Side-chain changes in a minibinder against GTP cyclohydrolase 1 type 2 homolog

The target was GTP cyclohydrolase 1 type 2 homolog: MNNFELEKIVNKKLNSNQYNDVIPNGLQIEGRPKIKKIVTGVTACQLLIDLAISNNAHGIIVHHGLFWDNHPKIIKGIYRHRIKSILANNINLYSWHFPLDVHPILGNNAQIGHILNINVRGYIKSCVPWGMLKEPIKSKDMSQLITQKFHRVPFYYGNNITQNIHKIAWCSGKGQKFINFIPEYGVDTFLTGEVSEETIHFAHENKLHFFSIGHHASEINGIKALTNWLKIKFSLDINFINIDNPI

The starting design was a 71-residue minibinder: SPFRAILDNPELYPEYLAEARAESRALRARIRERGGATEDELSRLRDVIFVMVFKLDDDNPEFQAVRRILQ

Computed backbone of the complex, before any changes:
């Protein structure tokens, strides 16, 4: 498959061009034009790049790429090593960030909802789903389910709340700022990938159950779903590699 | 989860797709006859569309029929 054709196919599937994002979605580093073998992962860290090289990959697809709008446009240190490794091996680097969070089936948020059996009912700020569990459950049972499904014990706040968990708003990654919009939707629970000090005060004062499932843990399933779509739909030689991350 | 099963065993995808399409046809027929979907039927159609997405295009009539019920 041609390297620009792959970008076009994924951009169309994810509707990438309809979003403003803090990274350039699509092809971030151009490599060889013909792609036969692809490695996928959450983040373009050095270990993923080294594994892609050792597997003779022609492309790398990640959720977290190398270029961020709020980073200096300076190639030093670890970024120099990553970029050198990619360029020296003629590897294409692709990144899909926000489009891969919000896609209603493949996206990280859709995957979390599906894994936790949440029936989607609406969206906060057009990007944070909320919905209902089939049955209310205790916060301890939700923590156990998250631990089982995401392989990480979540951070939980809500021991002062006797109400069961039933109506959940959620998003992957660094979504704790969205807690400010949650109270007006009548949900009892907010779930995301990170927590800040002020998050706990908002949860306490609004009587919300709060979970942080982990940033990395919350963003594995979107890139896996994209990998599987490319493999099945286009018969690509494409494989996901997990790089452990405790967050 | 169907996603984990398919990711671990992509060679079995044709069987998963066949099962999902058969279930979709049965559920949609029941929903049409009754004039509405139950919560269980919506949950099962979500499982179905999560399997179908890997092969059926967004404009595929069968895929669209499931999406319209879920919207």
């Amino acid at each position: 498959m041609n390297n620009f054709e792959l970008e076009k196919i994924v951009n169309k599937k994810l509707n990438s061009n309809q979003y403003n994002d803090v990274i350039p979605n699509g092809l971030q580093i151009e490599g060889r034009p013909k792609i036969k073998k692809i490695v996928t992962g959450v983040t373009a860290c050095q270990l993923l790049i080294d594994l892609a090289i050792s597997n003779n990959a022609h492309g790398i697809i990640v959720h977290h790429g190398l270029f961020w709008d709020n980073h200096p446009k300076i190639i030093k240190g670890i970024y120099r090593h990553r970029i050198k490794s990619i360029l020296a091996n003629n590897i294409n680097l692709y990144s899909w960030h926000f489009p891969l969070d919000v896609h209603p089936i493949l996206g990280n948020n859709a995957q979390i909802g599906h894994i936790l059996n949440i029936n989607v009912r609406g969206y906060i700020k057009s990007c944070v789903p909320w919905g209902m569990l089939k049955e209310p459950i205790k916060s301890k049972d939700m923590s156990q389910l998250i631990t089982q499904k995401f392989h990480r014990v979540p951070f939980y706040y809500g021991n002062n709340i006797t109400q069961n968990i039933h109506k959940i708003a959620w998003c992957s990654g660094k979504g704790q700022k969205f807690i400010n919009f949650i109270p007006e939707y009548g949900v009892d629970t907010f779930l995301t990938g990170e927590v800040s000090e002020e998050t706990i005060h908002f949860a306490h004062e609004n009587k919300l159950h709060f979970f942080s499932i982990g940033h990395h843990a919350s963003e594995i399933n979107g890139i896996k779903a994209l990998t599987n779509w490319l493999k099945i739909k286009f018969s690509l030689d494409i494989n996901f590699i997990n790089i452990d991350n405790p967050i | 989860s169907p996603f984990r099963a398919i990711l671990d065993n992509p060679e079995l995808y044709p069987e998963y797709l066949a099962e999902a399409r058969a279930e979709s046809r049965a559920l949609r027929a029941r929903i049409r006859e009754r004039g509405g979907a139950t919560e269980d039927e919506l949950s099962r159609l979500r499982d179905v569309i999560f399997v179908m997405v890997f092969k059926l295009d967004d404009d595929n009539p069968e895929f669209q029929a499931v999406r319209r019920i879920l919207q």

All structures and binding effects described here were predicted by a model, and none was measured experimentally.

The binder change F3Y made the design slightly more likely to bind, by the model. In helix 1, F3 had rested against target Q111, whereas Y3 found no stable partner. The gain may have been indirect, since binder R4 formed new hydrogen bonds to target Q111 and H114. This variant became the template, the best design so far and the basis for further changes.

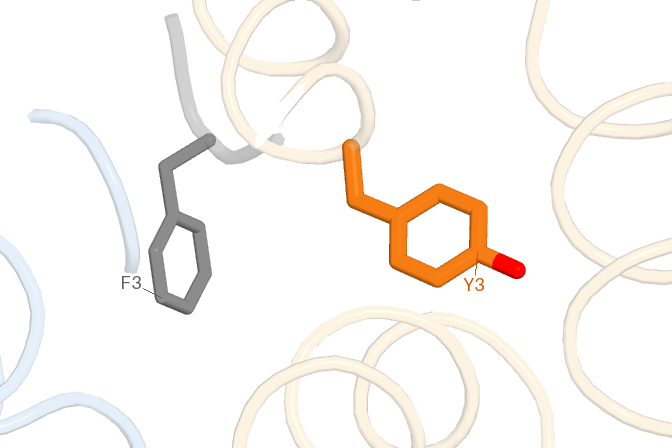
F3Y, with the old binder laid onto the new pose, the old side chain gray and the new one orange; target residues, blue in close-ups, were too distant to draw. Throughout, dashed lines are the polar contacts of just the one model drawn; the discussion ignores those that don't recur across predictions.

I6L/L7Q/R46T was far less likely to bind, and the model could not place it reliably. Previously, binder L7 had lain against target K224 and A225, R46 had hydrogen-bonded to target N119, and I6 had only grazed the surface. No single change could be blamed, and the template stayed.

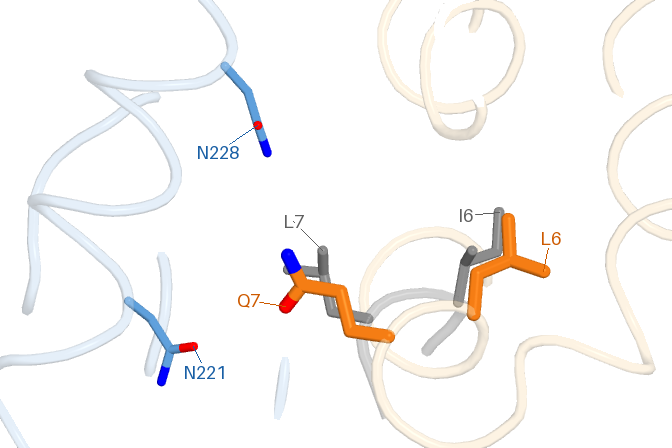
L7Q and I6L near target N221 and N228, with the old binder laid onto the new pose.

I6L alone left the predicted chance of binding about the same and was not kept. Like isoleucine, leucine only brushed target N228. This suggested that the preceding loss involved L7Q, R46T or the combination.

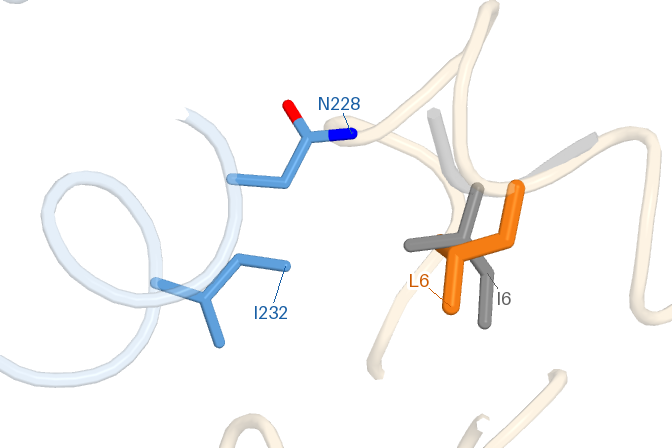
I6L beside target N228 and I232.

The model rated P2L/L7M/F54M more likely to bind, and it became the template. Binder M7 retained target K224 and A225 and also reached N228, perhaps because methionine is longer and more flexible than leucine. In helix 3, M54 held target N228, W229 and I232 but gave up L106 and A225. Binder position 2 had no lasting contact either way, while Y3 now hydrogen-bonded to target Q111 and leaned on H114.

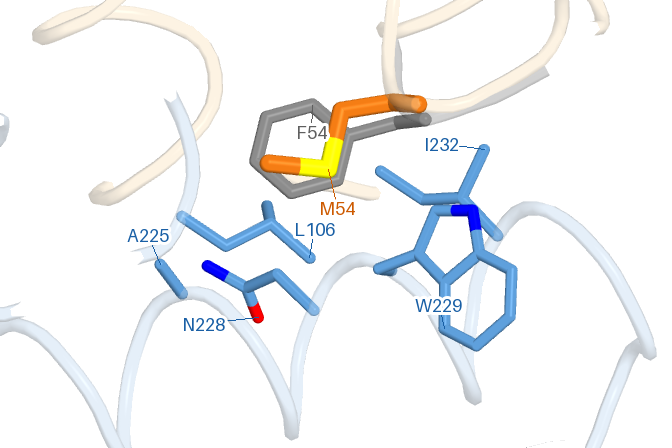
F54M among target L106, A225, N228, W229 and I232.

With E23R/R46T, binding became far less likely by the model, and the variant was dropped. Binder R46 had hydrogen-bonded to the backbone of target V120, while the shorter threonine held no contact. Binder position 23, in helix 2, had no steady partner with either charge, so the contacts did not explain its role.

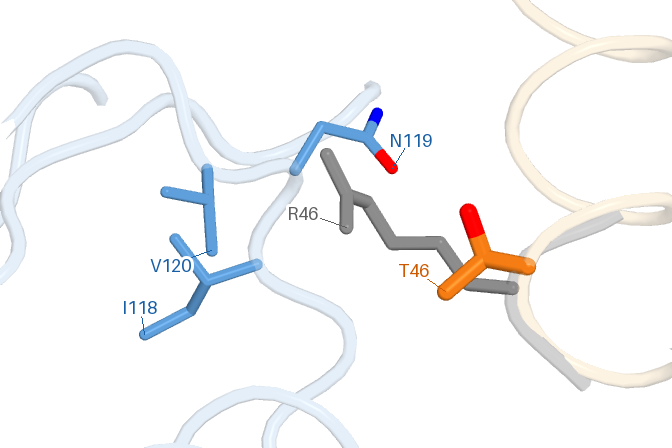
R46T beside target I118, N119 and V120.

R4Y/M7P/M54F was predicted to be about as likely to bind as the template, which stayed. Binder Y4 removed a positive charge near target K149, hydrogen-bonded to H114 and lay against I115. Binder P7 kept only target N228, and F54 met the same residues as methionine. Gains at position 4 may have offset lost packing at position 7.

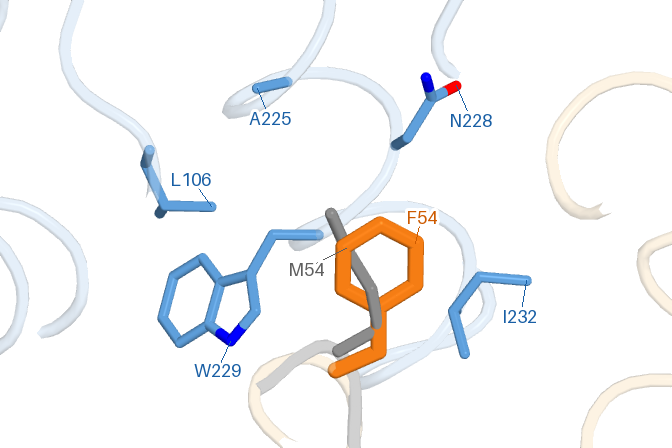
M54F among target L106, A225, N228, W229 and I232.

I49W/F50V/F63Y came out far less likely to bind by the model, had no dependable placement, and was discarded. All three original binder residues had touched target I105, and F50 also covered A110 and H114. Reshaping them together probably spoiled a closely fitted hydrophobic cluster.

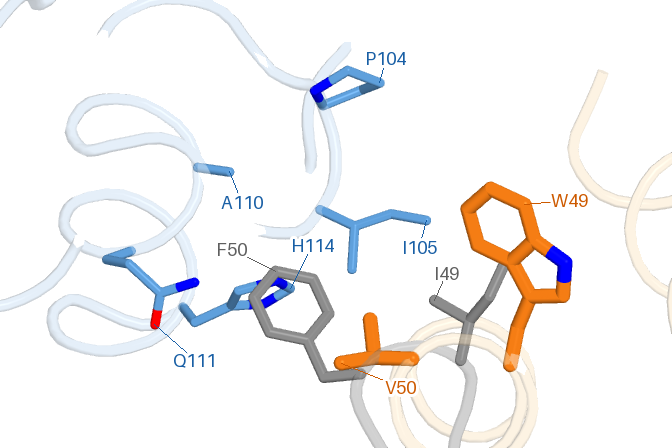
F50V and I49W near target P104, I105, A110, Q111 and H114.

I49Y made binding less likely in the model and was not kept. The tyrosine still touched target I105, but binder F63 lost its contact there, and binder D58 lost its salt bridge to target K13. A bulky ring at position 49 may crowd the cluster.

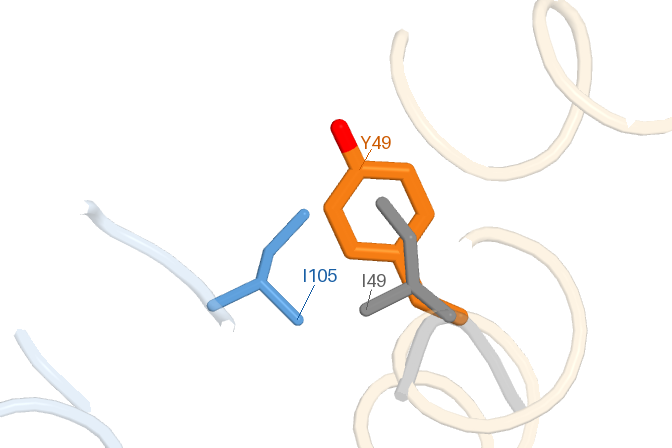
I49Y against target I105.

The model judged Y3L/Y13I/D57W far less likely to bind and gave it no trustworthy pose, so the template stood. The changes removed the groups behind a hydrogen bond to target Q111, aromatic packing against I232 and a salt bridge to K233, respectively. Their individual costs could not be separated.

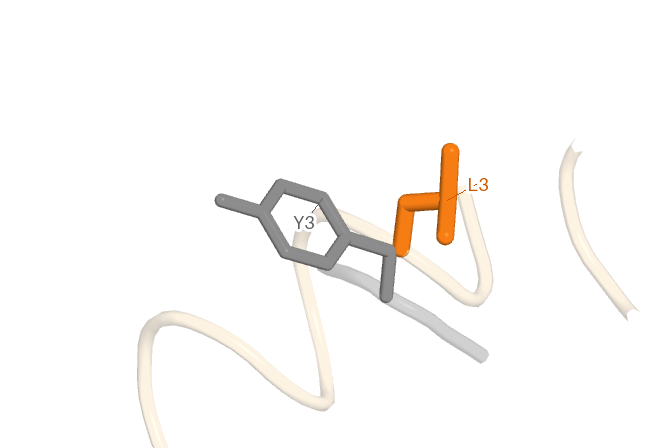
Y3L, with the old binder laid onto the new pose and no target residue near enough to draw.

E39Y/S43K/M54Y was far less likely to bind, according to the model, and was dropped. Binder Y39 traded a salt bridge with target R121 for backbone hydrogen bonds and packing around K134. Binder K43 touched target N117 but lacked serine's hydrogen bond to N119, while binder Y54 added target L106 and A225. Despite these additions, lost polar pairings or a hydroxyl in a largely nonpolar patch may have been costly.

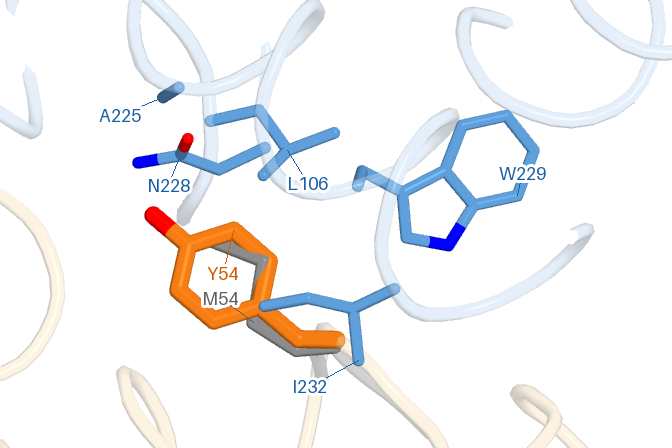
M54Y among target L106, A225, N228, W229 and I232.

R46T alone made no appreciable difference to the predicted likelihood of binding and was not adopted. Threonine lost the hydrogen bond to target V120 and only skimmed H114 and N119. The arginine therefore seemed dispensable, and the loss with E23R/R46T probably came from E23R or the pairing.

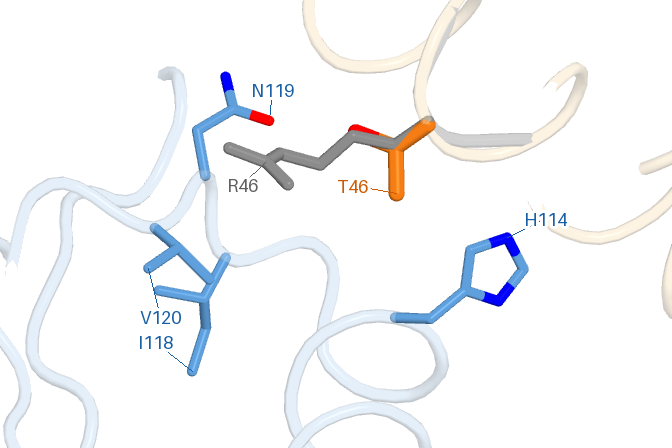
R46T near target H114, I118, N119 and V120.

For M7Q/Y13S/R46N, the model found binding less likely, and the template was retained. Binder Q7 replaced methionine's packing with a hydrogen bond to target N228, S13 still touched target I232, and N46 hydrogen-bonded to target N119. Binder F50 also came away from target I105, A110 and H114. The new polar contacts apparently did not repay the lost packing.

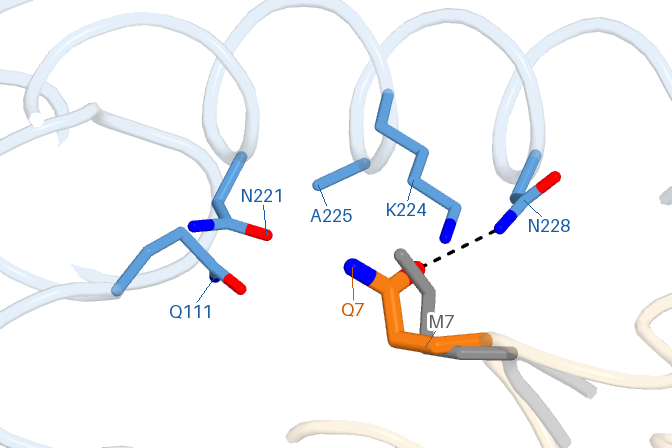
M7Q near target Q111, N221, K224, A225 and N228.

The reversion M54F was about equally likely to bind, by the model, so methionine stayed. Both side chains sat against target N228, W229 and I232. The earlier gain from P2L/L7M/F54M thus probably owed more to its other changes.

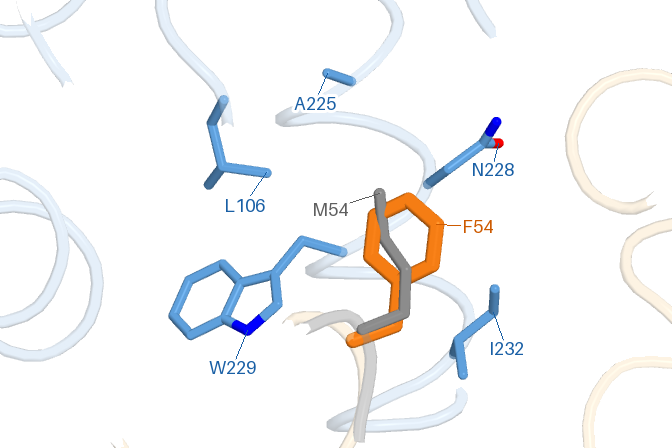
M54F alone, with target L106, A225, N228, W229 and I232.

E39N/D40Y/D57T left the design far less likely to bind in the model, without a reliable pose, and was set aside. The three binder acids had formed salt bridges with target R121, K134 and K233, respectively. Charge pairing appeared to matter collectively, although no one bridge was isolated.

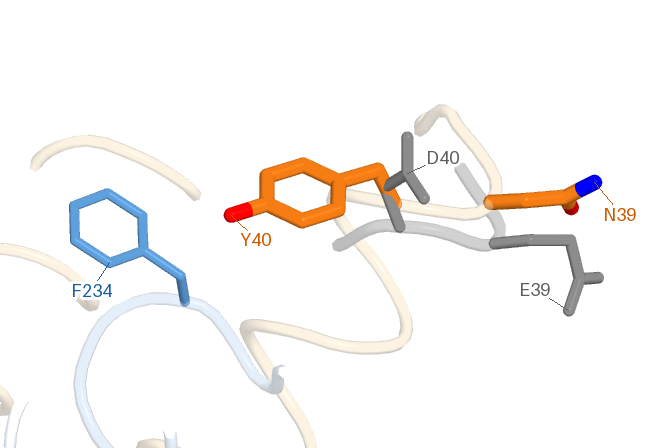
E39N and D40Y with target F234, the old binder laid onto the new pose.

M7N was less likely to bind, by the model, and was not kept. Asparagine hydrogen-bonded to target N228 but lost the packing along K224, A225 and N228, and binder Y3 lost its hydrogen bond to target Q111. Consistent with both glutamine variants, this stretch of target helix seemed to prefer a nonpolar partner.

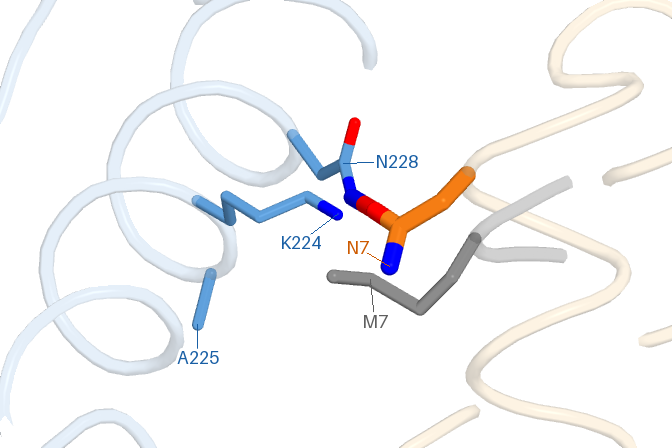
M7N beside target K224, A225 and N228.

Combining I6L/R46T made the design more likely to bind, by the model, and gave a new template. Binder L6 settled against target I232, which isoleucine had only grazed, while T46 gave up target V120. The backbone of binder V53 gained a hydrogen bond to target W229, and binder R4 no longer sat near the like charge of target K149. Each change had been neutral alone, I6L on an earlier template, so the gain may have depended on their pairing or on the surrounding sequence.

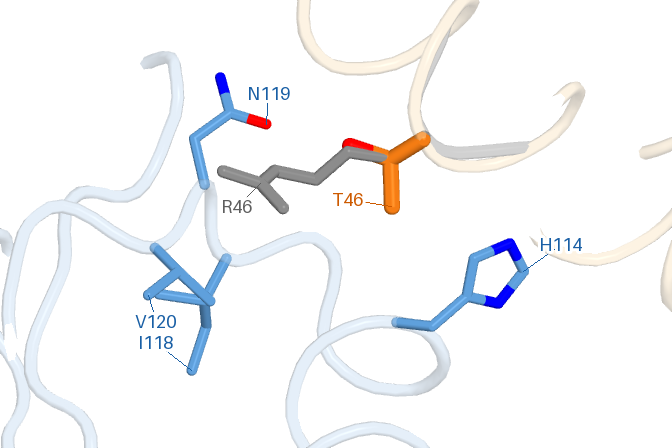
R46T with target H114, I118, N119 and V120.

S1Q/E39Y/V53M left binding about as likely as before in the model and was not carried forward. Binder Q1 hydrogen-bonded to target H114 and N117, where serine had made little contact, and M53 added target K13. Binder Y39 exchanged the salt bridge to target R121 for packing and backbone hydrogen bonds around M132 and K134. This tolerance pointed toward S43K, M54Y or the combination as the earlier problem with E39Y/S43K/M54Y.

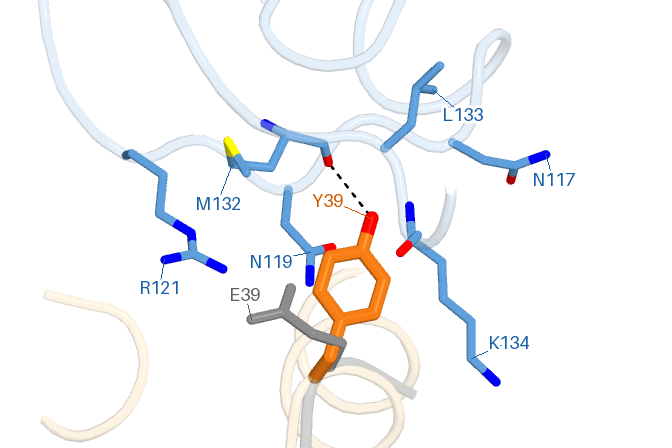
E39Y among target N117, N119, R121, M132, L133 and K134.

The model saw R4E/R32A/L42R as neither more nor less likely to bind, and the template stayed. Binder E4 formed a salt bridge with target K149, but R42, replacing a leucine that hardly met the target, brought positive charge near target R121. These effects may have cancelled. Binder position 32 had no stable contact before or after.

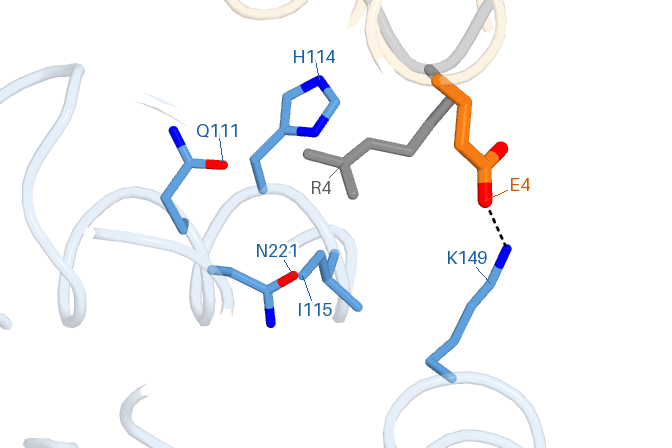
R4E near target Q111, H114, I115, K149 and N221.

The best design carried P2L/F3Y/I6L/L7M/R46T/F54M. By the model, it was far more likely to bind than the starting design, and its interface was predicted with confidence.

Its sequence was: SLYRALMDNPELYPEYLAEARAESRALRARIRERGGATEDELSRLTDVIFVMVMKLDDDNPEFQAVRRILQ

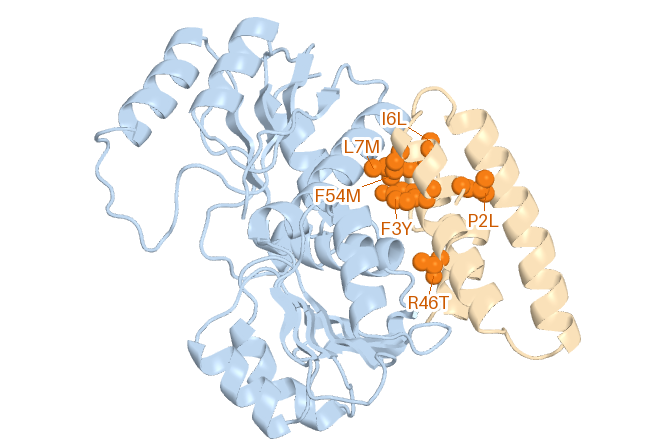
The final complex, with the target pale blue, the binder pale orange and side chains that differ from the start as orange spheres.

Overall, the predictions favored hydrophobic packing on two target patches. Along the target helix from K224 to I232, the binder presented L6, M7, P10, Y13 and M54. Position 7 did best with a nonpolar side chain, and position 54 accepted methionine or phenylalanine. Around target I105, A110 and H114, the favored binder set was aliphatic I49 and V53 with aromatic F50 and F63, while Y3 nearby supplied a ring and a hydrogen bond to target Q111.

The predictions also favored acidic binder residues at 39, 40, 57 and 58, facing target R121, K134, K233 and K13, although tyrosine at 39 was tolerated in one combination. Binder S43 and D47 provided hydrogen bonds to target N119 and H114, and positions 4 and 46 did not need arginine. The model disfavored an amide at binder position 7, a large aromatic at 49, and the joint removal of several acids or aromatic contacts. Extra hydrogen bonds did not appear to compensate for lost hydrophobic packing.